Antibody design against a glutaredoxin family protein

A leucine lying between the two cysteines of a Cys-Thr-Leu-Cys motif is the most distinctive residue of this site. The target is a glutaredoxin family protein from a Chloroflexota bacterium, and the binder is an antibody Fv.

Target sequence: MALQPHPGTLLLYRRTDCTLCDEARILVQAALEQRVLRGESAVSVREVDVASDAELERRFGASVPVLSIDGMELGLAVSGRQIQAFLDRALGRAV

Starting design: VH: QVQLQESGPELVKPGASVKISCKASGYTFTKYEMSWVKQSNGKSLEWIGIILPKSGGTNYNQKFKGKATLTVDQASSTAYMQLNSLTSEDSAVYYCVRMDQGQGVLDYWGQGTTLTVSS VL: DIVLTQSPSSIYASLGERVTLTCKASQDIVDLFNWFQQKPGKSPKTLIYRSDRLMDGVPSRFSGGGSGQDYSLTISSLEFEDIGIYYCLQLSPNTYTFGGGTRLEIK

Structure prediction before any mutation:
């Protein structure tokens, strides 16, 4: 009955008024929902505006949207296939 | 009407530095990024780097680290590129190009600045 | 490193002809492709972004497509004003990569 969520948080680094970032959010949500339907753990997602922090701007500003979890990153995360592969690498995939 | 007006042609000697300007108008300067592109021999195109005008944050093509330095002046809506230690291989046309990161497009190009490095 | 190979390097075509230019990536990439045109003596003008989206003011005879490694730009009916060099561009997190260009001329 109880879900066992993944202990890390998936970060989506983005900007305001960013169509690619909005699309990435939809693709990430769809990929995480499919993982849960397969029996994988639920994962918390948090969006972070890179303009909120000078270090985030320096590190990620030219690569948004960026996915990050457990020390792994995917920049320009706008392909559903690449997002799914990234999540499988970072979170594992049940056989 | 978006316009990017670059500074005029430069003729310089090897070993010198040059600073090329790109004055932006017709849009909110801090809402978009600025890229720089080198065109050699009227054909070969190489991306130099990008600057985020709001933060001054930069990302460079590894090939141009140490060669190019990108800066902005928000008050004048002007982007700058300094090229150092010039050689004849730096002779090219240099473009500033607006980046709309939210759409994934280099959408407006400056008129180009011709740099000639002569011995 | 991603390499974009444009082919053919030159096209000679008649007015009204359908013309297709290709751009092949050395590995799978995302569909963040730009296409731009450079007329002689002029700065580039961006025509297409995200592989298949037309910039405002670009004639509807231009279209783009492709995915993975294979991308194309099509002009459905060639006009005199279409003469120039066409470049593809891919956007990646660490660098942007241009193709070598395809020169389009009227025969």
């Amino acid at each position: 009955m109880a879900l066992q969520p993944h202990p890390g948080t998936l970060l989506l680094y983005r900007r305001t008024d960013c169509t690619l970032c909005d699309e990435a959010r939809i693709l990430v949500q769809a990929a995480l929902e499919q993982r849960v339907l397969r029996g994988e753990s639920a994962v918390s997602v948090r969006e972070v505006d890179v303009a909120s922090d000078a270090e985030l701007e320096r590190r990620f500003g030219a690569s948004v949207p960026v996915l990050s979890i457990d020390g792994m990153e995917l920049g320009l995360a706008v392909s559903g296939r690449q997002i799914q592969a990234f999540l499988d690498r970072a979170l594992g995939r049940a056989v | 009407q978006v316009q990017l007006q670059e500074s005029g042609p430069e003729l310089v000697k090897p070993g010198a530095s040059v600073k090329i300007s790109c004055k932006a108008s017709g849009y909110t300067f801090t809402k978009y990024e600025m890229s720089w592109v080198k065109q050699s021999n009227g054909k070969s195109l190489e991306w130099i780097g990008i600057i985020l005008p709001k933060s001054g944050g930069t990302n460079y093509n590894q090939k141009f680290k140490g060669k190019a330095t990108l800066t902005v002046d928000q008050a004048s809506s002007t982007a700058y590129m300094q090229l150092n230690s010039l050689t004849s291989e730096d002779s090219a046309v240099y473009y500033c190009v607006r980046m709309d990161q939210g759409q994934g497009v280099l959408d407006y190009w400056g008129q180009g600045t011709t740099l000639t490095v002569s011995s | 490193d991603i390499v974009l190979t444009q082919s053919p390097s030159s096209i000679y075509a008649s007015l009204g002809e359908r013309v297709t230019l290709t751009c092949k990536a050395s590995q799978d990439i995302v569909d963040l492709f730009n296409w731009f045109q450079q007329k002689p003596g002029k700065s580039p003008k961006t025509l297409i972004y995200r592989s298949d989206r037309l910039m405002d003011g670009v004639p509807s005879r231009f279209s783009g497509g492709g995915s993975g490694q294979d991308y194309s730009l099509t002009i459905s009916s060639l006009e005199f004003e279409d003469i120039g060099i066409y470049y593809c561009l891919q956007l990646s997190p660490n660098t942007y990569t241009f193709g070598g260009g395809t020169r389009l001329e009227i025969k």

Numbering runs sequentially along each chain and follows no antibody scheme. All structures and outcomes here are predictions, with no measured affinity behind them.

At the start, heavy CDR-H3 meets the motif at target Thr19 and Leu20, while CDR-H2 rests near target Glu57. The light chain covers target Leu20, Leu76 and Val78 and forms salt bridges with target Glu23 and Arg81. Each variant is made from the working design, the best so far, and is compared with it.

Variant 1. Heavy Ser55Met + heavy Gln103Arg is predicted to be harmful. Ser55 in CDR-H2 sits against target Glu57, and Gln103 in CDR-H3 hydrogen-bonds to target Thr19. Both replacements are longer and may fit these polar spots poorly. The variant cannot be placed reliably on the target, and the two effects cannot be separated. The starting design stays.

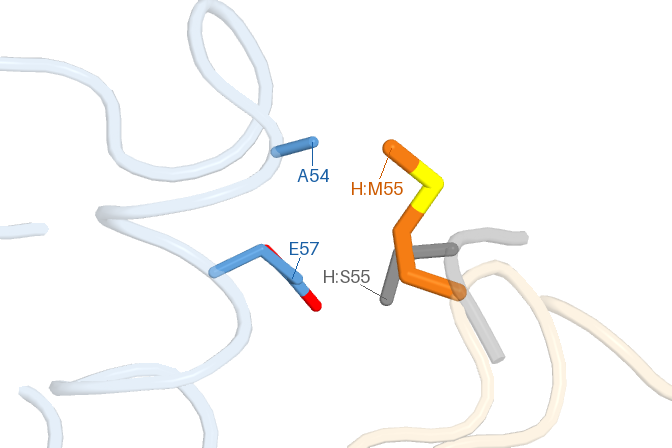
Heavy Ser55Met beside target Ala54 and Glu57, with the old side chain gray, the new one orange and target residues blue. In every panel, a dashed line is a polar contact in that particular model; the description keeps to bonds found in a majority of the models.

Variant 2. With light Arg50Asn, predicted binding is reduced. This CDR-L2 arginine does two jobs: it lies against target Leu20 and forms a salt bridge with target Glu23. Asparagine is short and neutral, so it probably does neither well, although no dependable binding geometry emerges to confirm this. Arg50 is retained.

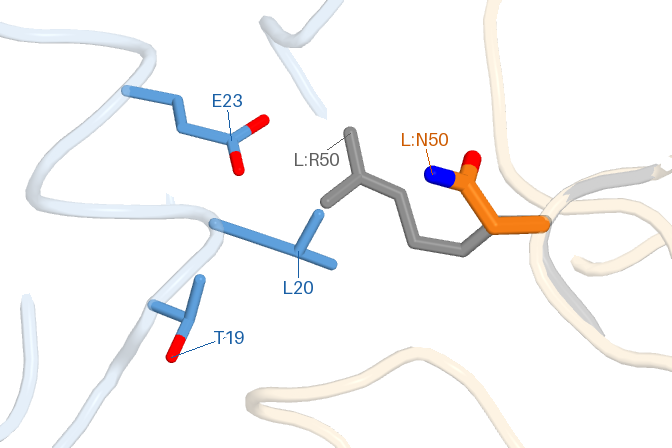
Light Arg50Asn laid onto the earlier design's pose, near target Thr19, Leu20 and Glu23.

Variant 3. Heavy Gly102Leu + light Ser92Ile ranks lower. Gly102 makes backbone-to-backbone hydrogen bonds with target Thr19 and Leu20, whereas Ser92 in CDR-L3 only grazes target Leu76. Backbone pairing requires a close approach, which an added side chain could strain. The variant's placement is uncertain, however, and either change could be responsible. Both are dropped.

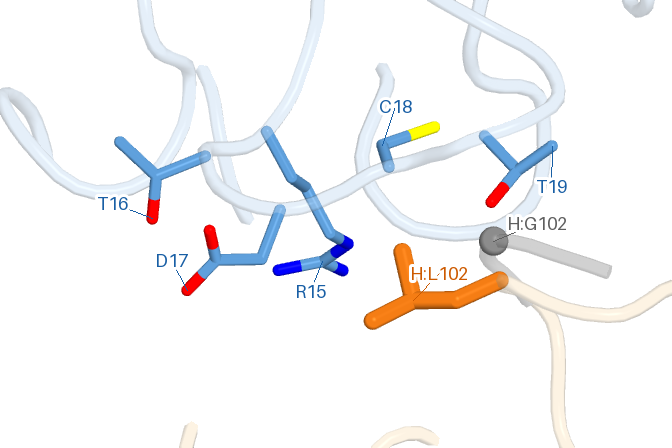
Heavy Gly102Leu beside the target stretch from Arg15 to Thr19.

Variant 4. Light Leu91Val + light Ser92Lys is predicted to bind worse. Both original CDR-L3 residues have only marginal contact with target Leu76, and the variant settles into no trustworthy pose. A charge beside that leucine or a shift in the loop might be the cause, but the contacts do not tell us. The working design stands.

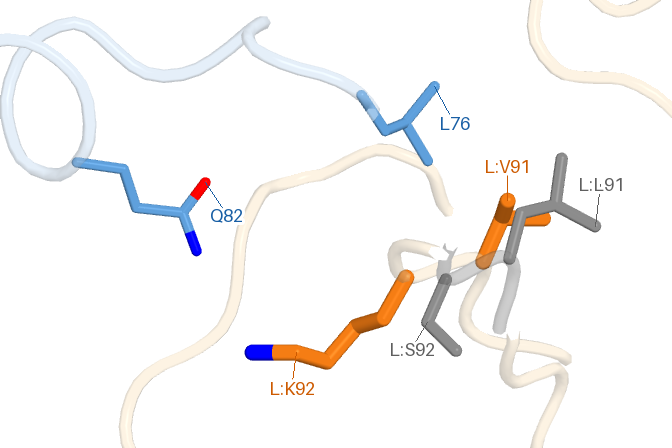
Light Leu91Val + light Ser92Lys near target Leu76 and Gln82.

Variant 5. Heavy Glu33Trp leaves predicted binding essentially unchanged. The CDR-H1 glutamate just reaches target Arg15, while tryptophan spreads over target Arg15, Gly61 and Ala62. Light Arg53 gains a salt bridge with target Glu23, but heavy Gln101 loses its hydrogen bonds to the backbone of target Gly61 and Ala62. Gains and losses appear to cancel, and the change is not adopted.

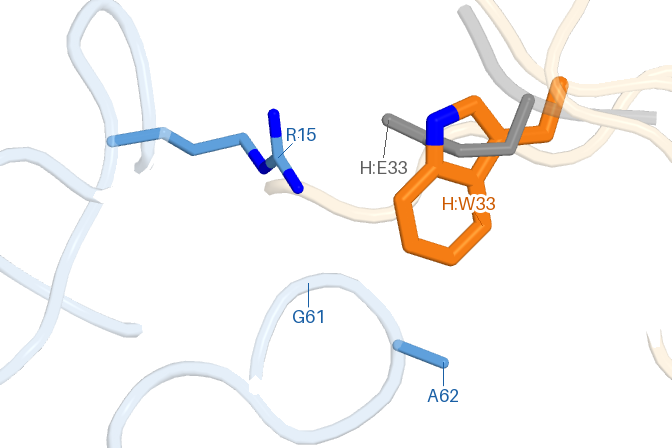
Heavy Glu33Trp with target Arg15, Gly61 and Ala62.

Variant 6. The modelled interface deteriorates with heavy Gly102Tyr. The new contacts cannot be read with confidence, but this time the glycine that pairs with the backbone of target Thr19 and Leu20 is replaced on its own. A bulky side chain seems hard to accommodate at this point in CDR-H3, and glycine stays.

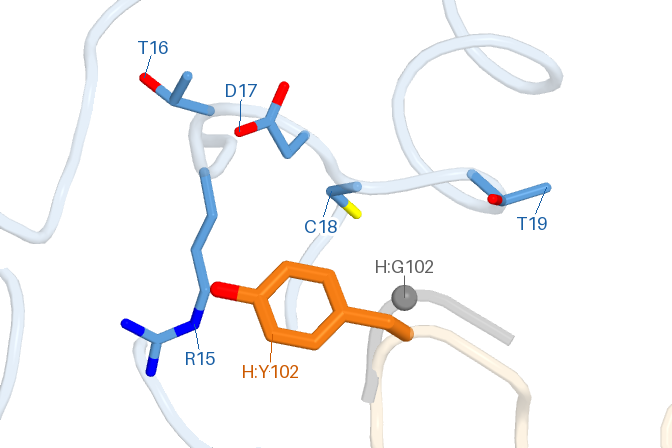
Heavy Gly102Tyr next to target Arg15, Asp17, Cys18 and Thr19.

Variant 7. Heavy Gly104Ile + light Arg53Lys is predicted to be very harmful. Gly104 lightly brushes target Leu20, and Arg53 is at the limit of its reach to target Glu23. Isoleucine could restrict the turn of CDR-H3, and lysine keeps the charge with a different shape. With no credible pose, these remain conjectures. Neither change is kept.

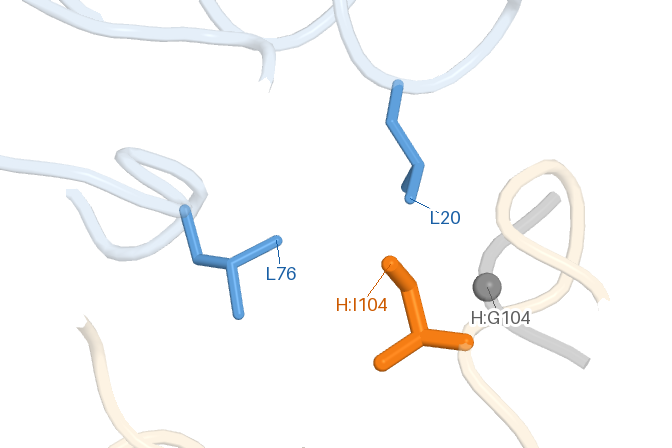
Heavy Gly104Ile near target Leu20 and Leu76.

Variant 8. With light Ile29Thr + light Val30Thr, predicted binding is greatly improved. In CDR-L1, Ile29 has no lasting target contact, and Thr29 only skims target Gln82. Val30 lies against target Val78, Ser79 and Gln82, of which Thr30 keeps just Val78. These contacts do not explain the gain; the more polar threonines may let the loop sit differently. This becomes the working design.

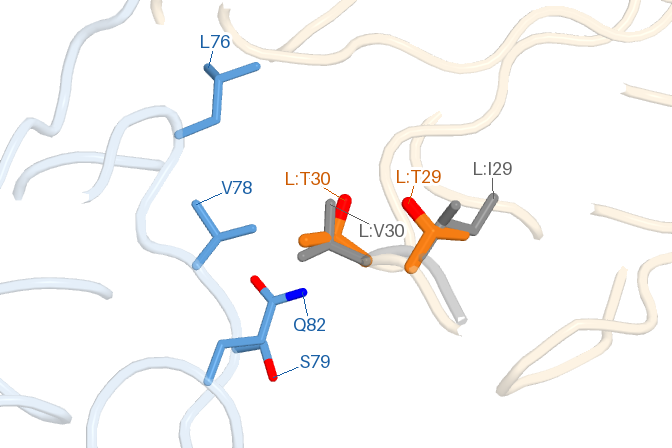
Light Ile29Thr + light Val30Thr facing target Leu76, Val78, Ser79 and Gln82.

Variant 9. Light Arg50Tyr ranks far lower, and its position on the target is unresolved. Tyrosine could in principle cover target Leu20, but it cannot replace the salt bridge to target Glu23. Together with the asparagine result, this suggests that the position favors arginine's combination of length, flexibility and positive charge. Arg50 remains.

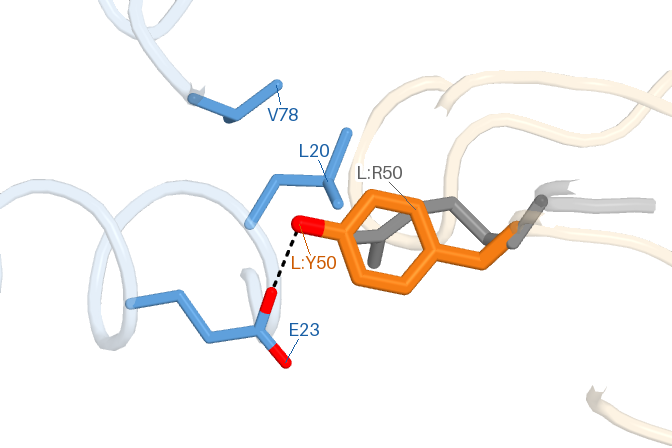
Light Arg50Tyr with target Leu20, Glu23 and Val78.

Variant 10. Heavy Gly102Tyr, now on the design with both light threonines, is again predicted to bind worse. The backbone hydrogen bonds to target Thr19 and Leu20 survive, and the ring adds contact with target Arg15 and Cys18. However, heavy Gln101 lets go of target Ala62, and heavy Ser55 of target Glu57. Making room for the ring apparently costs contacts elsewhere, so the change is discarded.

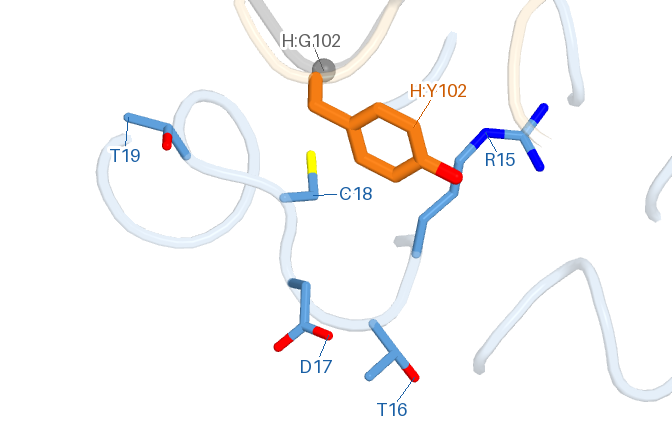
Heavy Gly102Tyr alongside target Arg15, Cys18 and Thr19.

Variant 11. Heavy Glu33Lys reduces predicted binding. In the current working design, Glu33 forms a salt bridge with target Arg15, whereas lysine makes only faint contact with target Gly61 and Ala62. Heavy Gln101 leans onto target Arg15 but loses target Ala62. The likely problem is that an attraction is replaced by a like charge near the arginine, with little in return. The change is not kept.

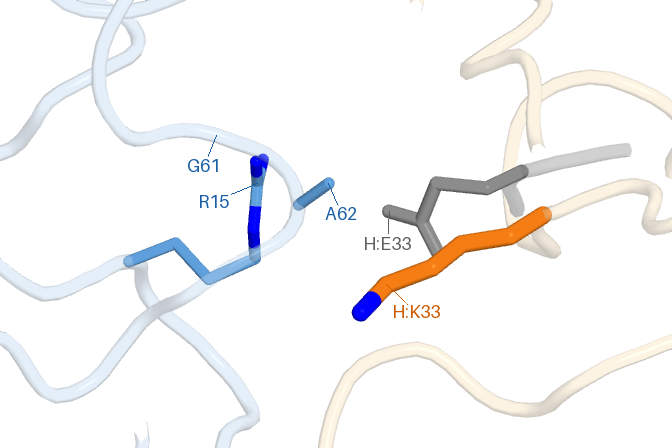
Heavy Glu33Lys near target Arg15, Gly61 and Ala62.

Variant 12. The modelled interface improves with heavy Pro53Thr. Neither residue at this CDR-H2 position holds a contact with the target. Heavy Gln103 gains contact with target Thr19, while heavy Glu33 loses its salt bridge to target Arg15 and heavy Gln101 releases target Ala62. That balance does not account for the result, though removing proline may relax the loop. Thr53 joins the working design.

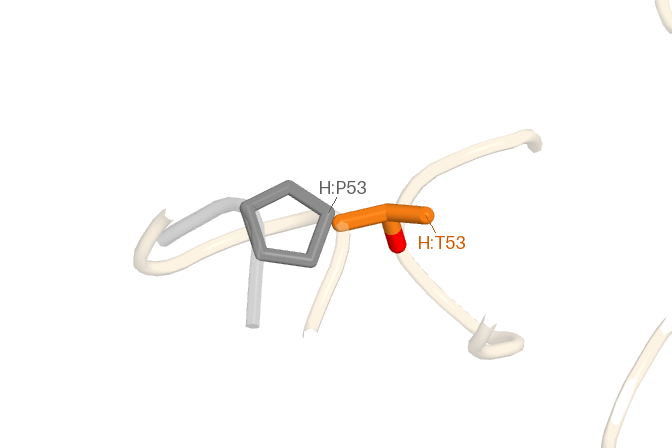
Heavy Pro53Thr, with no target residue close enough to be drawn.

Variant 13. Heavy Ser55Lys + light Pro93Ile is predicted to bind much worse. Lys55 touches target Glu57 as serine does, without forming a salt bridge. Ile93 keeps proline's contacts with target Gly75 and Leu76 and adds target Ser63. Heavy Gln101 regains target Ala62, but light Leu32 loses target Leu76. Disturbed hydrophobic packing is one possible cause, although neither change is tested alone. Both are set aside.

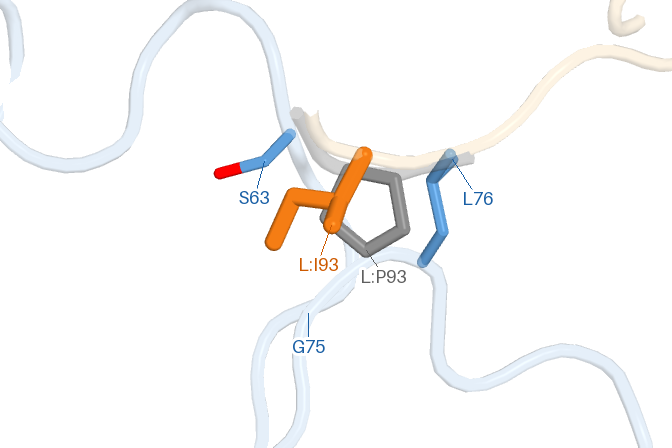
Light Pro93Ile against target Ser63, Gly75 and Leu76.

Variant 14. Heavy Glu33Tyr is predicted to be helpful. Glutamate by now hardly reaches target Arg15, whereas tyrosine covers target Glu57, Gly61 and Ala62 and hydrogen-bonds to Glu57. Heavy Lys31 gains a backbone hydrogen bond to target Arg15 and a salt bridge with target Asp17, and heavy Ile50 meets target Ala62. In exchange, heavy Gln101 loses hydrogen bonds to target Arg15 and Gly61, and heavy Gln103 sits less closely against target Thr19. A ring suits the flat glycine-alanine surface, and the bond to Glu57 may be what tryptophan lacked on the earlier design. Tyr33 is carried forward.

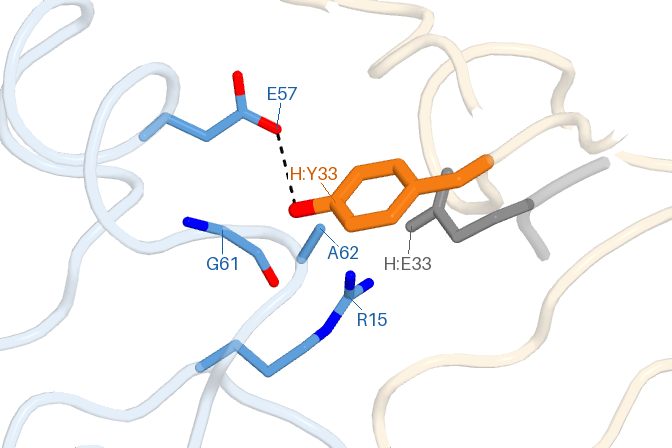
Heavy Glu33Tyr with target Arg15, Glu57, Gly61 and Ala62.

Variant 15. With heavy Tyr33Ser + light Leu91Ile, the modelled interface deteriorates sharply. Serine keeps none of tyrosine's contacts, and the new interactions of heavy Lys31 and Ile50 disappear too. Heavy Leu52, Ser55 and Gln101 pick up some contact with the vacated patch. Ile91, like leucine, only grazes target Leu76. Loss of the ring is the likelier cause, though it is not isolated. The working design is retained.

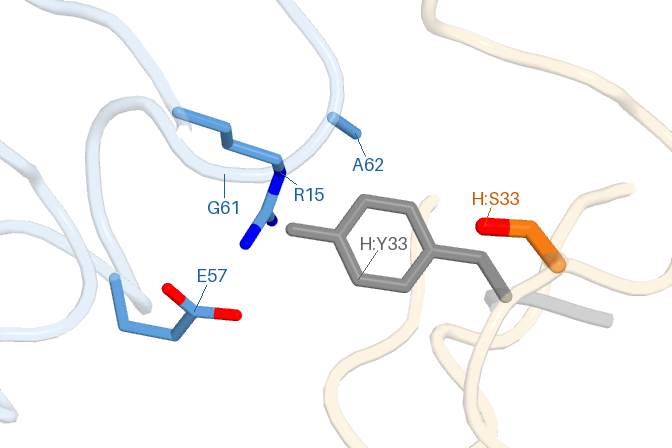
Heavy Tyr33Ser opposite target Arg15, Glu57, Gly61 and Ala62.

Variant 16. Light Asp31Tyr is predicted to be harmless, ranking about level. The CDR-L1 aspartate scarcely meets target Val78, while tyrosine lies against target Leu20, Glu23 and Val78 and hydrogen-bonds to Glu23. Light Arg50 gains contact with target Thr19 but gives up its salt bridge to target Glu23. One partner for that glutamate seems simply to replace another, and Asp31 stays.

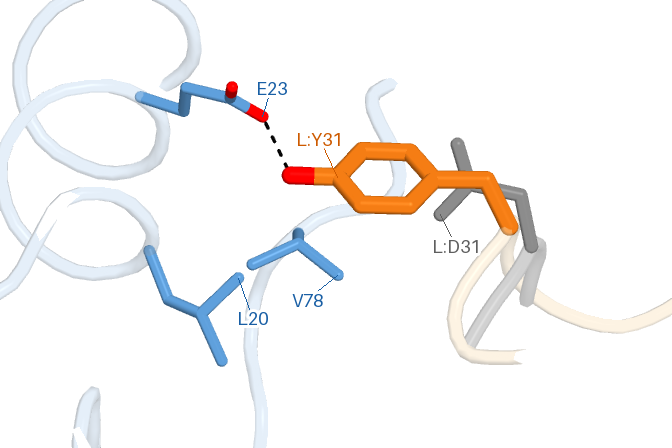
Light Asp31Tyr beside target Leu20, Glu23 and Val78.

Variant 17. Light Asp28Asn + light Ser92Tyr ranks lower. Asp28 forms a salt bridge with target Arg81, and the similarly sized but neutral asparagine holds no target contact. Tyr92, for all its bulk, remains as marginal to target Leu76 as serine. The lost charge pair is a plausible explanation, but tyrosine may contribute. Neither change goes forward.

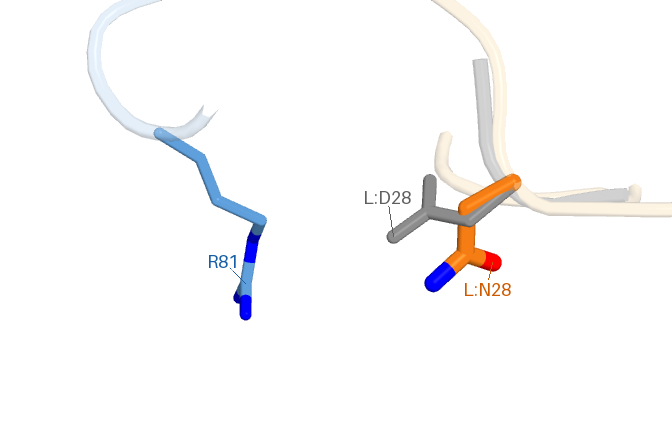
Light Asp28Asn near target Arg81.

Variant 18. Predicted binding is about unchanged with light Thr30Val, which restores the starting residue. Valine keeps the contact with target Val78 and adds target Ser79, while heavy Ile50 loses target Ala62. Either small branched residue appears to serve. This suggests that light Ile29Thr supplied most of the gain in variant 8, although the heavy chain has changed since then. Thr30 is kept.

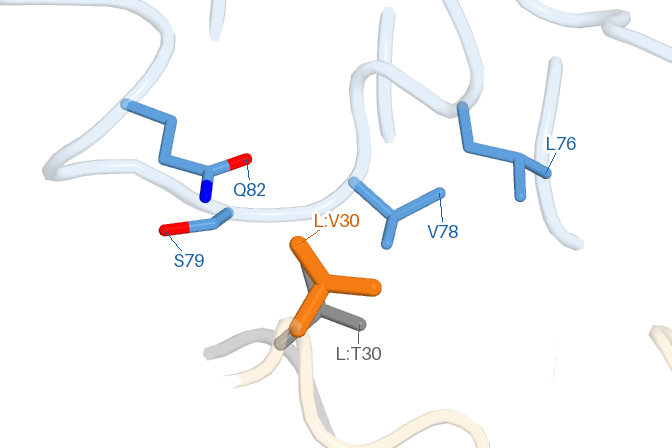
Light Thr30Val with target Leu76, Val78, Ser79 and Gln82.

The best design overall is variant 14, which carries heavy Glu33Tyr + heavy Pro53Thr + light Ile29Thr + light Val30Thr. It ranks far higher than the start, and its interface is predicted with confidence.

Final design: VH: QVQLQESGPELVKPGASVKISCKASGYTFTKYYMSWVKQSNGKSLEWIGIILTKSGGTNYNQKFKGKATLTVDQASSTAYMQLNSLTSEDSAVYYCVRMDQGQGVLDYWGQGTTLTVSS VL: DIVLTQSPSSIYASLGERVTLTCKASQDTTDLFNWFQQKPGKSPKTLIYRSDRLMDGVPSRFSGGGSGQDYSLTISSLEFEDIGIYYCLQLSPNTYTFGGGTRLEIK

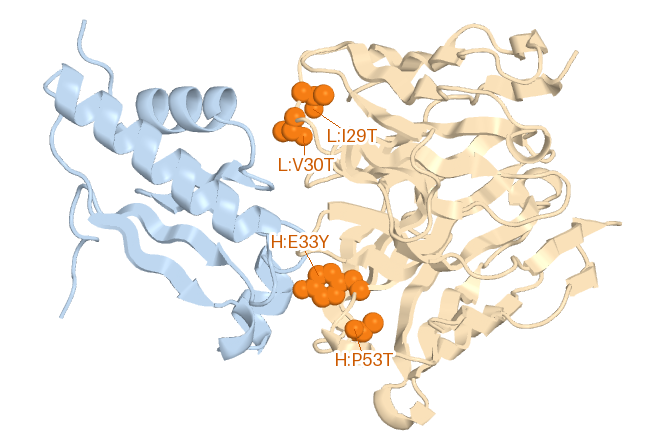
The whole final complex, with the target pale blue, the binder pale orange and the side chains that differ from the start as orange spheres.

At the target's cysteine motif, the predictions favor a close backbone approach. Heavy Gly102 pairs with target Thr19 and Leu20, flanked by glutamines that hydrogen-bond to target Ala62 and Val64 (heavy Gln101) and to target Asp17 and Thr19 (heavy Gln103). Over target Glu57, Gly61 and Ala62, they favor a ring that can also donate a hydrogen bond, heavy Tyr33, supported by heavy Ile50, Leu52 and Ser55.

The hydrophobic patch of target Leu20, Leu76 and Val78 is covered by light Leu32 and Pro93, with threonine or valine at light position 30. Around it the favored design has complementary charges: light Arg50 and Arg53 for target Glu23, light Asp28 for target Arg81, and heavy Lys31 for target Asp17. Threonine is preferred at heavy position 53 and probably at light position 29, although neither makes much direct contact.

The predictions argue against bulk at heavy position 102, lysine at heavy position 33, and replacing light Arg50 with a neutral residue. Less certainly, because the changes come in pairs, they disfavor shrinking heavy Tyr33, neutralizing light Asp28, replacing light Pro93, and enlarging heavy Ser55, heavy Gly104 or light Ser92. Above all, they favor new contacts that come without too great a cost to those already in place.